The target is dihydroneopterin aldolase from Streptomyces coelicolor.

Target sequence: MDRVALRGLKARGHHGVFPKEREDGQTFLVDIVLGLDTRPAAADDDLAKTVHYGIVAEEVVAVVEGEPVNLVETLAERIAQVCLKHEGVEEVEVCVHKPDAPITVPFDDVTVTIIRSRV

Starting nanobody, numbered sequentially along the chain: QLQLVESGGGLVQAGGSLRLSCTASGRMYRGGWFRQGPGKEREFVARILVTSDITYYADSVKGRFTISRDNAKNTLYLQMNSLKSEDTAVYYCAAAGLDGYPPGDEFDSWGKGTRVTVSS

The predicted pose of the binder on its target:
């Protein structure tokens, strides 16, 4: 299955369980890998036969900036469902990064990665 | 690039409701409603990302107005409830089509507008 990837989408969101997270927000990064067949679009050089990754990027950023949720797992799920609404997308891998998570020990990053399929 | 035709405007008493419709000549990925009151600048009312149903509202209409769409008909709706005299305006439909790619909250197509008058 061919793949179209969006890496390092950055947006501020207010997701989390702590009051400070809800009030102040933090930066999230999102990586998306869309699974689809790219051959029909390539044969005709036709944007209508593929996924418009610019639109997907805008929608993913809008989810991150939108209604707060408690869990990064929930955020990842909502992002996956947005991506799967695009015709031709059969599978999506979503990785959400929360590098500024309020963890009391030294760390580099917190990530949640999910894979969802149409059906 | 899309042709947009609004309908559903009219005269309504304060506290009443109206539903505006906007039919597009083709598919859109972003739809919106703006309004221009007498002697005022055009202002944002509502926006929808058509594929995902993510919606945004101006604070002045939040909780009273609902933007929605019917993709089969290429149609946007604005359900306006609990109308106030300050909602009196010409309401404009806006859209961004798949062949344009305007940034963020921008639109590349505009309707001619439909008048809404809210009487006290």

Every structure and outcome described here was predicted by computer, and none was measured in a laboratory.

The first design made the swap G104N in the binder's third antigen-binding loop (CDR3), and the variant was predicted to bind the target as poorly as the parent sequence. Asparagine added a polar side chain where glycine had none, but neither version could be placed reliably on the target, so there were no contacts to compare. G104 stayed.

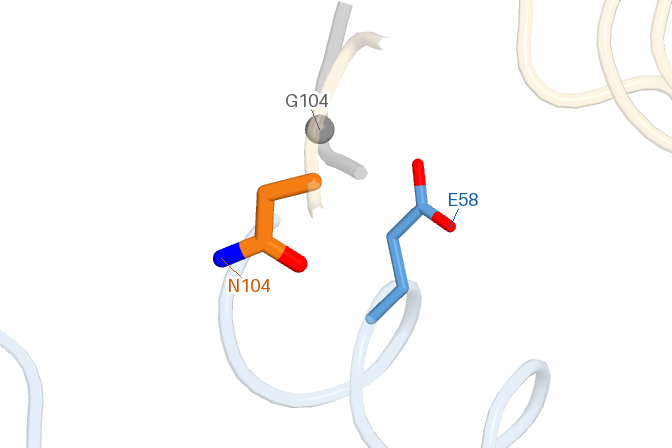
The G104N swap near target E58, with the old side chain in gray, the new one in orange and the target in blue. These views use one predicted model apiece and draw its polar contacts as dashes; the text counts only contacts that most of the models share.

With Y29W in the first loop (CDR1) and I54H in the second (CDR2), the binder's modelled hold on the target remained as poor as before. Enlarging one aromatic ring and making a hydrophobic position more polar still left the nanobody without a convincing binding mode. Neither swap was kept.

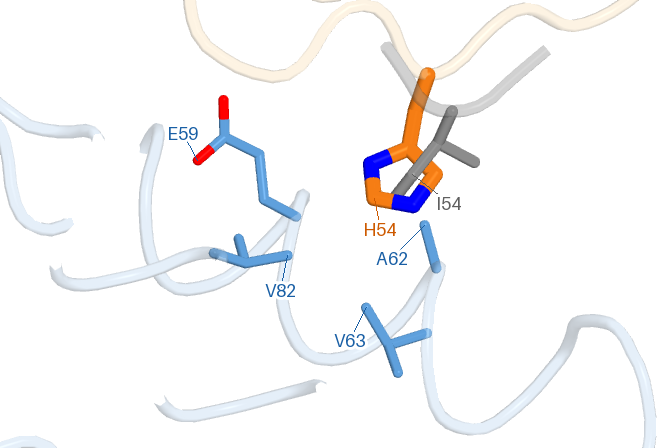
The I54H swap with target E59, A62, V63 and V82.

The pair R30H and Y101N was worth a look, because it did not move predicted binding. The binder gave up a positive charge in CDR1 and an aromatic ring in CDR3, and its position on the target remained uncertain. The starting nanobody continued as the parent sequence.

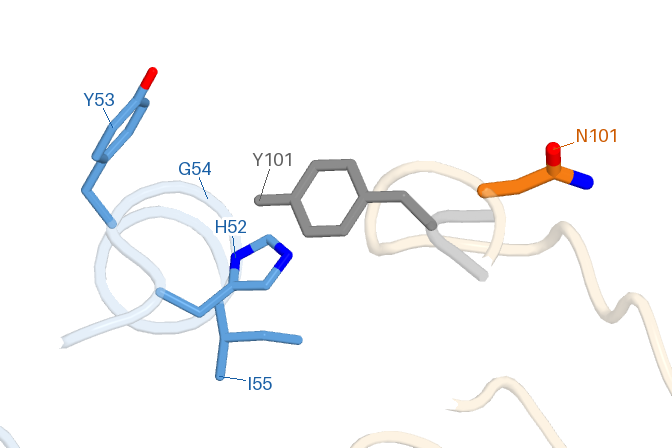
The Y101N swap with target H52, Y53, G54 and I55.

With the parent sequence as the baseline, L49F raised predicted affinity. The binder now had a defined place on the target, with F49, at the start of CDR2, lying against E58 and E59 of a target helix. Glutamate is charged at its tip but has a nonpolar stem, and a broad aromatic ring may have covered those stems better than leucine could. L49F was carried forward.

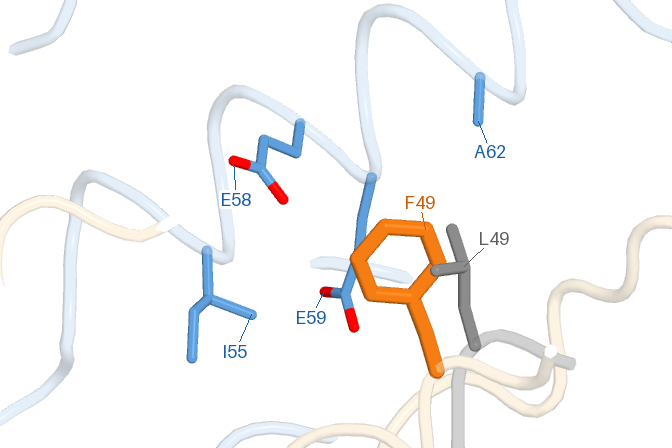
The L49F swap with target I55, E58, E59 and A62.

The T51V variant was predicted to be a better binder than the parent sequence. Both residues rested against target K85 and H86, at the end of another helix. Valine has nearly the shape of threonine, with a methyl in place of the hydroxyl, so the gain plausibly came from offering a less polar surface to the same partners. V51 joined the parent sequence.

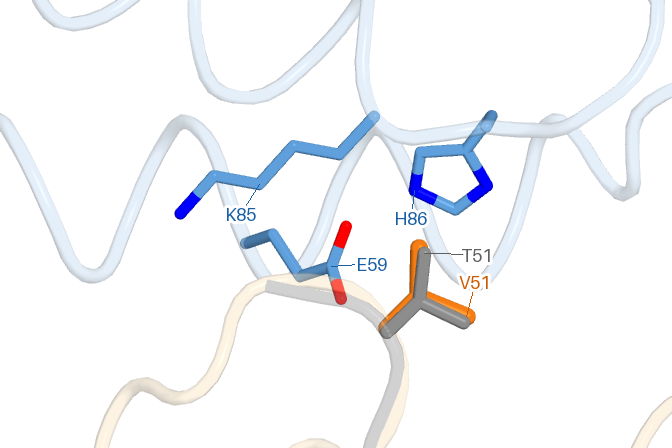
The T51V swap with target E59, K85 and H86.

With I54Y, Y56I and G100M, the computed hold on the target loosened slightly. Binder I54 had touched target E59 and A62, whereas Y54 met A62 and V63. Position 56 still only grazed target A62, and M100 lost glycine's faint contact with target H52.

The whole binder also shifted. Its F49 moved from target E58 toward A62, its S52 replaced V51 against target K85 while losing a backbone hydrogen bond to target E59, and its K62 formed a salt bridge with target E67. These exchanges may have nearly cancelled out, and all three swaps were dropped.

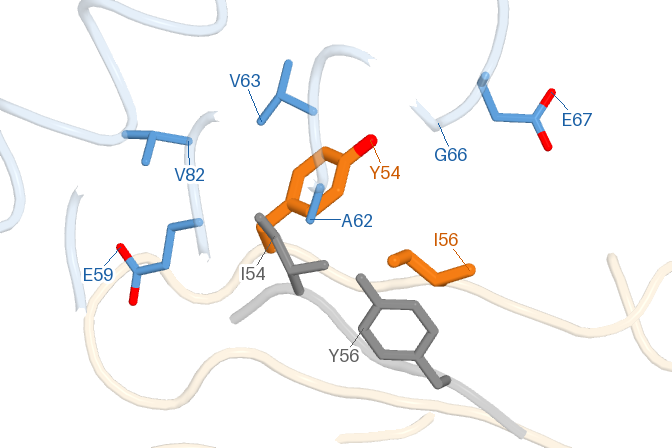
The I54Y and Y56I swaps with target E59, A62, V63, G66, E67 and V82.

The combination of I54K, Y56V and P102S deserved attention, because it severely impaired predicted binding. In the parent sequence, I54 lay against target E59 and A62, while Y56 and P102 brushed target A62 and H52, respectively. The variant had no dependable placement. A lysine charge on a partly hydrophobic patch was one possible cause, though the swaps were not separated. None was retained.

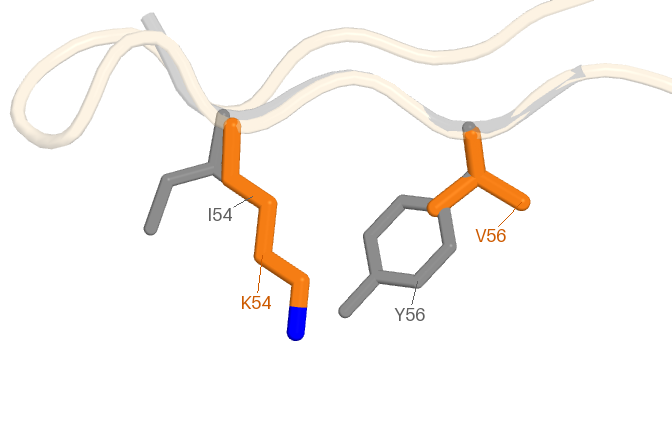
The I54K and Y56V swaps, with the old binder superimposed on the new pose.

Relative to the parent sequence, V51I kept expected affinity at about baseline. Isoleucine met target K85 and H86 just as valine had, suggesting that its extra carbon was tolerated but added little. Elsewhere, binder Y101 gained a hydrogen bond to the backbone of target G54, and binder I54 lost contact with target A62. V51 stayed.

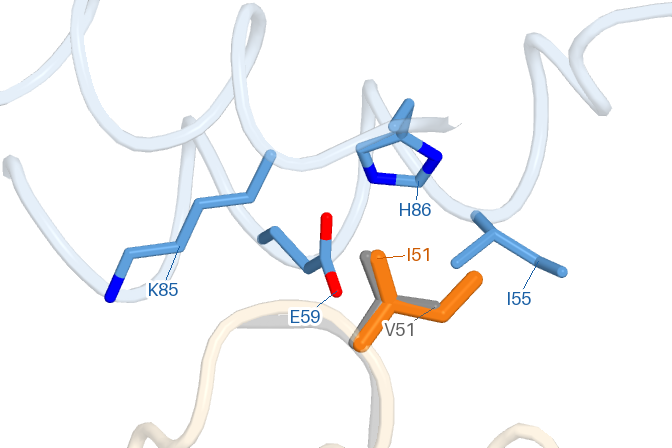
The V51I swap with target I55, E59, K85 and H86.

The R30D variant was modelled as a worse binder than the parent sequence. Arginine had formed a salt bridge with target E58, and aspartate put a negative charge beside that same carboxylate, making repulsion a likely explanation. Binder R47 took up a salt bridge with E58, and binder L98 and Y101 gained contacts with target A48 and G54, respectively, but these did not make up the loss. The swap was discarded.

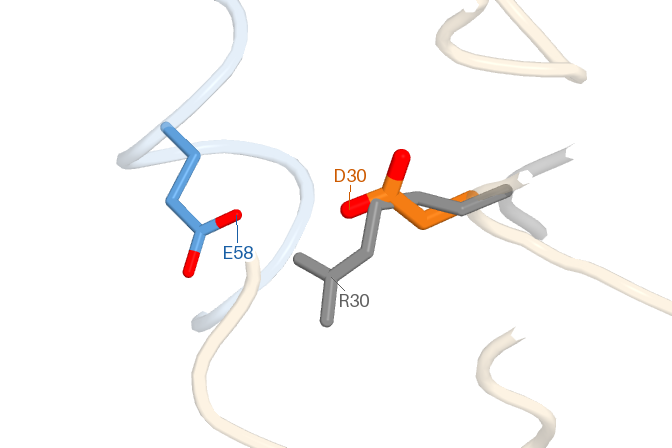
The R30D swap beside target E58.

With S52Y and Y101L, the predicted hold loosened greatly, and the binder no longer had a clear position. Its S52 had fitted against target E59 and V82, with a hydrogen bond to E59 and backbone hydrogen bonds to E59 and K85. Its Y101 had only skimmed target H52. A bulky tyrosine in serine's small space seemed the likelier cause, although both swaps could have contributed. Neither was kept.

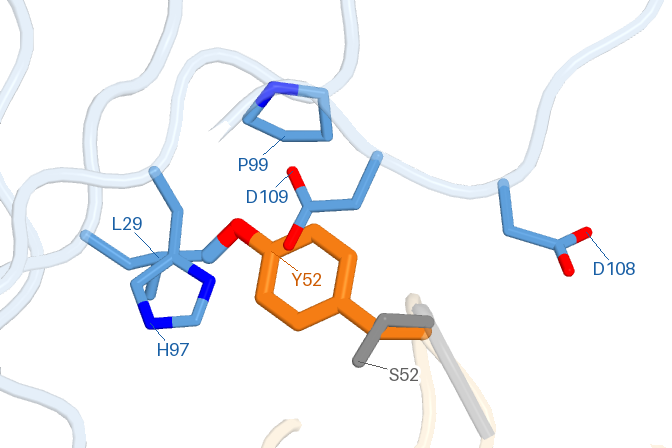
The S52Y swap with target L29, H97, P99, D108 and D109, with the old binder overlaid on the new pose.

The set R30L, V51T and I54V was worth examining, because it improved predicted binding. L30 gave up the salt bridge to target E58 and found no lasting partner, and the restored T51 touched target H86 but not K85. V54 left target E59, kept A62 and reached V63 and V82, a nonpolar group well suited to valine.

Binder F49 also added target A62, and binder K62 formed a salt bridge with target E67, while binder S52 lost its backbone hydrogen bonds. Better hydrophobic packing may have outweighed the lost polar contacts, but no single swap could be credited. All three were carried forward.

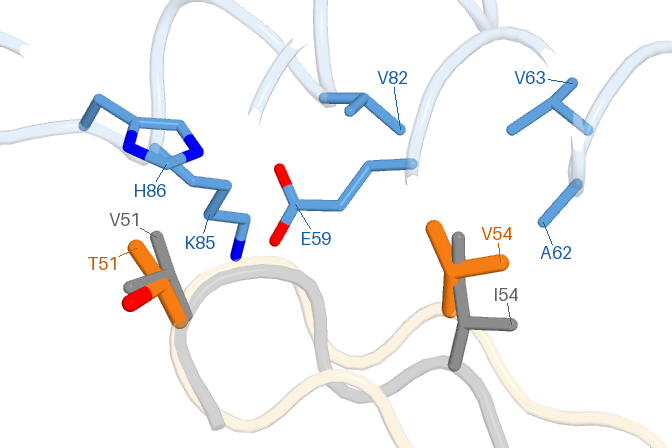
The I54V and V51T swaps with target E59, A62, V63, V82, K85 and H86.

Against this new parent sequence, F49S sharply lowered computed affinity. Phenylalanine had spanned target E58, E59 and A62, and with serine the binder had no reliable placement. So small a side chain presumably left that face of the helix uncovered. F49 was retained.

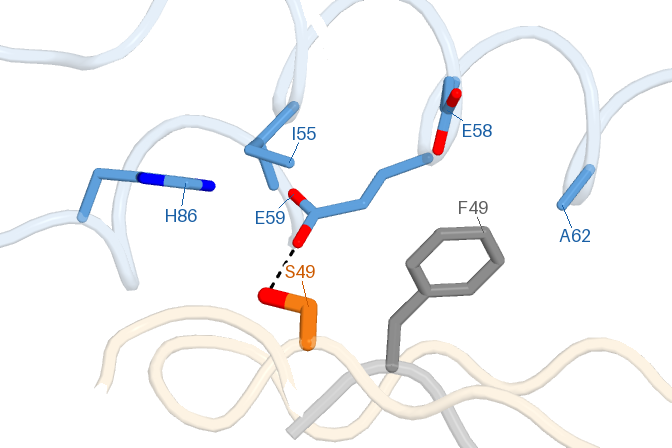
The F49S swap with target I55, E58, E59, A62 and H86.

The F49N variant was predicted to be a far worse binder than the parent sequence. The ring's contacts with target E58, E59 and A62 again gave way to an uncertain arrangement. Asparagine is larger than serine, but its polar amide was apparently no substitute for a broad nonpolar face, and the swap was dropped.

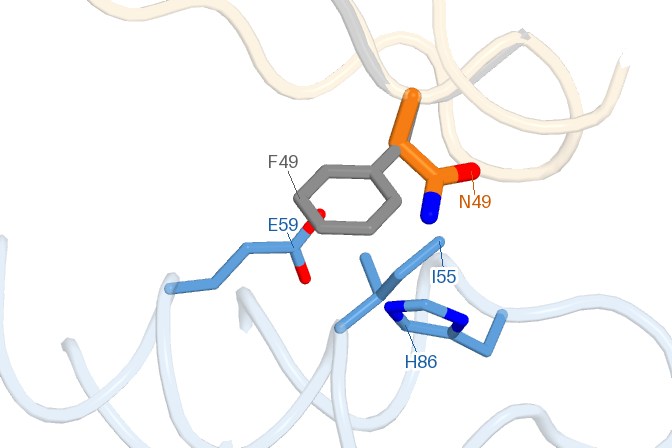
The F49N swap with target I55, E59 and H86, with the old binder superimposed on the new pose.

With F49K and G104R, the modelled hold became much looser. The parent sequence had both the F49 ring on the helix and a backbone hydrogen bond from G104 to target E58, whereas the variant had no convincing binding mode. Positive charges might seem natural partners for target E58 and E59, but any attraction appeared insufficient to replace the lost fit. Both swaps were set aside.

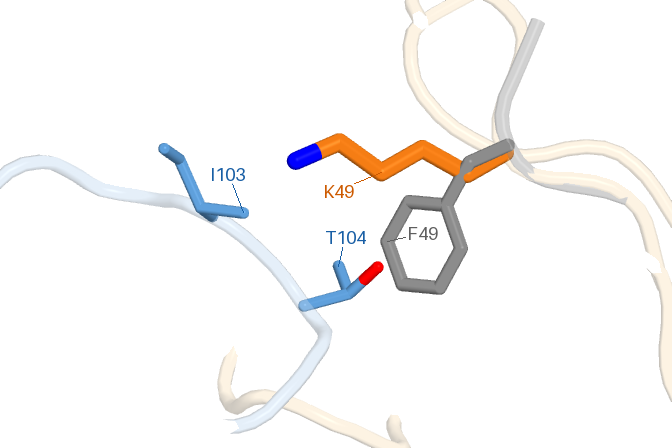
The F49K swap with target I103 and T104, with the old binder overlaid on the new pose.

S52V merited a look, because it greatly impaired expected binding. Serine had hydrogen-bonded to target E59 while nestling against E59 and V82, and with valine the binder could not be positioned with confidence. Valine lacks the hydroxyl and branches close to the backbone, so a lost hydrogen bond, crowding or both could have been responsible. S52 stayed.

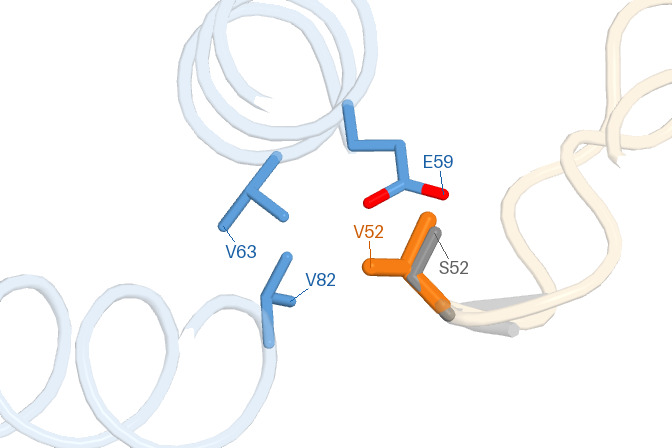
The S52V swap with target E59, V63 and V82, with the old binder superimposed on the new pose.

Compared with the parent sequence, L30R, F49I and P102R lowered predicted affinity by a wide margin. Binder F49 had covered target E58, E59 and A62, binder P102 had rested on target H52, and L30 had lacked a regular partner. No trustworthy arrangement remained. The result was consistent with a need for phenylalanine's ring at position 49, though the two arginines may have shared the blame. None of the swaps was kept.

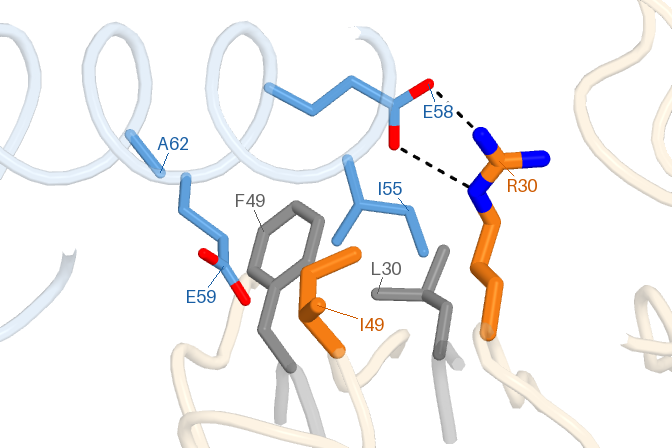
The F49I and L30R swaps with target I55, E58, E59 and A62.

The variant carrying A96K and P102V was computed to be a better binder than the parent sequence. Position 96 had no persistent target contact before or after, and V102 lost proline's contact with target H52. The gains appeared elsewhere: binder Y29 settled against target E58, and both Y29 and Y101 formed hydrogen bonds to it.

Replacing a rigid proline may have let CDR3 rearrange, or lysine may have favored the approach to an acidic surface, but the swapped residues' own contacts did not explain the improvement. Both swaps entered the parent sequence.

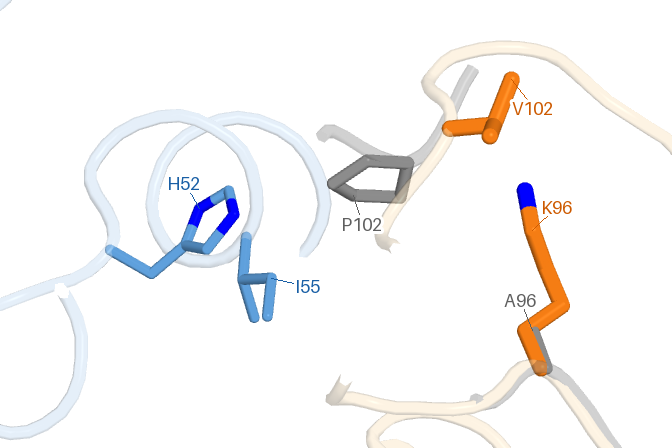
The P102V and A96K swaps with target H52 and I55.

With F49H, T51L and S52Y, the expected hold weakened drastically, leaving no well-defined complex. The swaps disturbed much of CDR2 at once: F49 had lain on target E58, E59 and A62, T51 on target K85 and H86, and S52 on target E59 and V82. A smaller, more polar ring at position 49 and a bulky replacement for the hydrogen-bonding serine were both plausible causes. The parent sequence was unchanged.

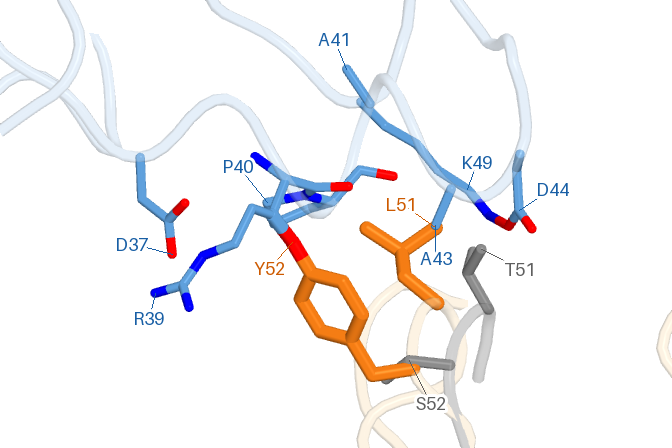
The S52Y and T51L swaps with target D37, R39, P40, A41, A43, D44 and K49, with the old binder overlaid on the new pose.

Y101K was worth a look, because it impaired predicted binding. Tyrosine had lain across target H52, G54 and I55 and hydrogen-bonded to E58, whereas lysine only grazed H52. Binder P103 moved onto the vacated patch, but binder Y29 lost both its packing and its hydrogen bond with target E58. This suggested that Y101 also helped keep Y29 in position. The swap was not kept.

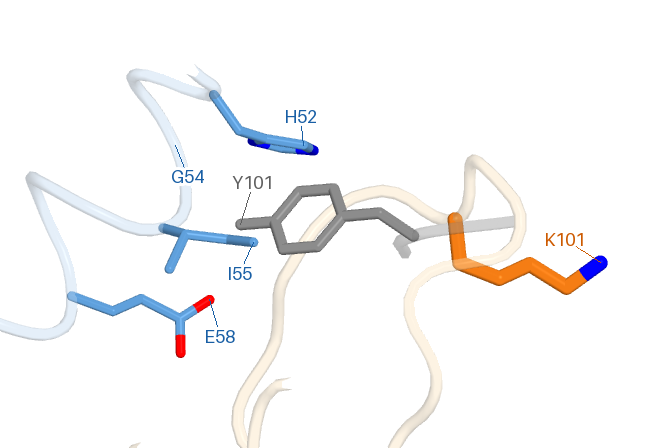
The Y101K swap with target H52, G54, I55 and E58.

The best design overall carried R30L, L49F, I54V, A96K and P102V, with position 51 back at its original threonine. It was predicted to bind far better than the starting nanobody, and its interface was modelled with confidence.

Final sequence: QLQLVESGGGLVQAGGSLRLSCTASGRMYLGGWFRQGPGKEREFVARIFVTSDVTYYADSVKGRFTISRDNAKNTLYLQMNSLKSEDTAVYYCAAKGLDGYVPGDEFDSWGKGTRVTVSS

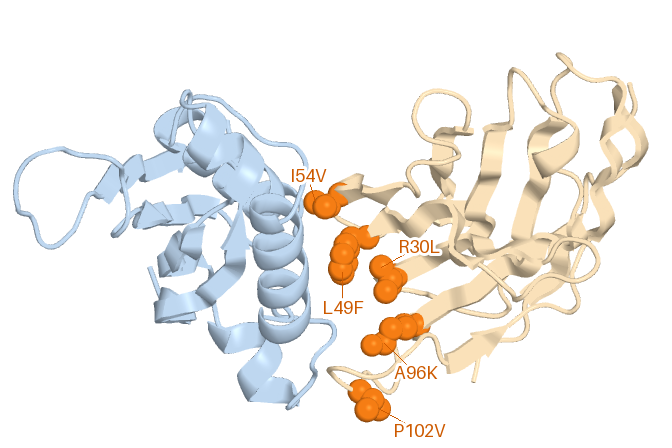
The whole final complex, with the target in pale blue, the binder in pale orange and the side chains that differ from the start as orange spheres.

The predictions favored a binder that covered the target helix from G54 to V63 and reached across to V82, K85 and H86. The clearest preferences were in CDR2. Binder position 49 called for phenylalanine over target E58, E59 and A62, and position 52 for a small serine able to hydrogen-bond to target E59. A compact hydrophobic valine at position 54 suited target A62 and V63, although it was never tested alone. Position 51, against target K85 and H86, was more forgiving: valine beat threonine in a direct comparison, isoleucine roughly matched valine, and threonine served in the final design.

Outside CDR2, the predictions favored tyrosines at binder positions 29 and 101, each combining packing on target I55 with a hydrogen bond to target E58. They argued against small or polar replacements for F49, branched or bulky replacements for S52, lysine in place of Y101, and a negative charge at position 30 beside target E58. Although the site was acidic, added positive charge was no dependable route to higher predicted affinity, and the target's E58 and E59 were best met by aromatic rings and well-placed hydroxyl groups.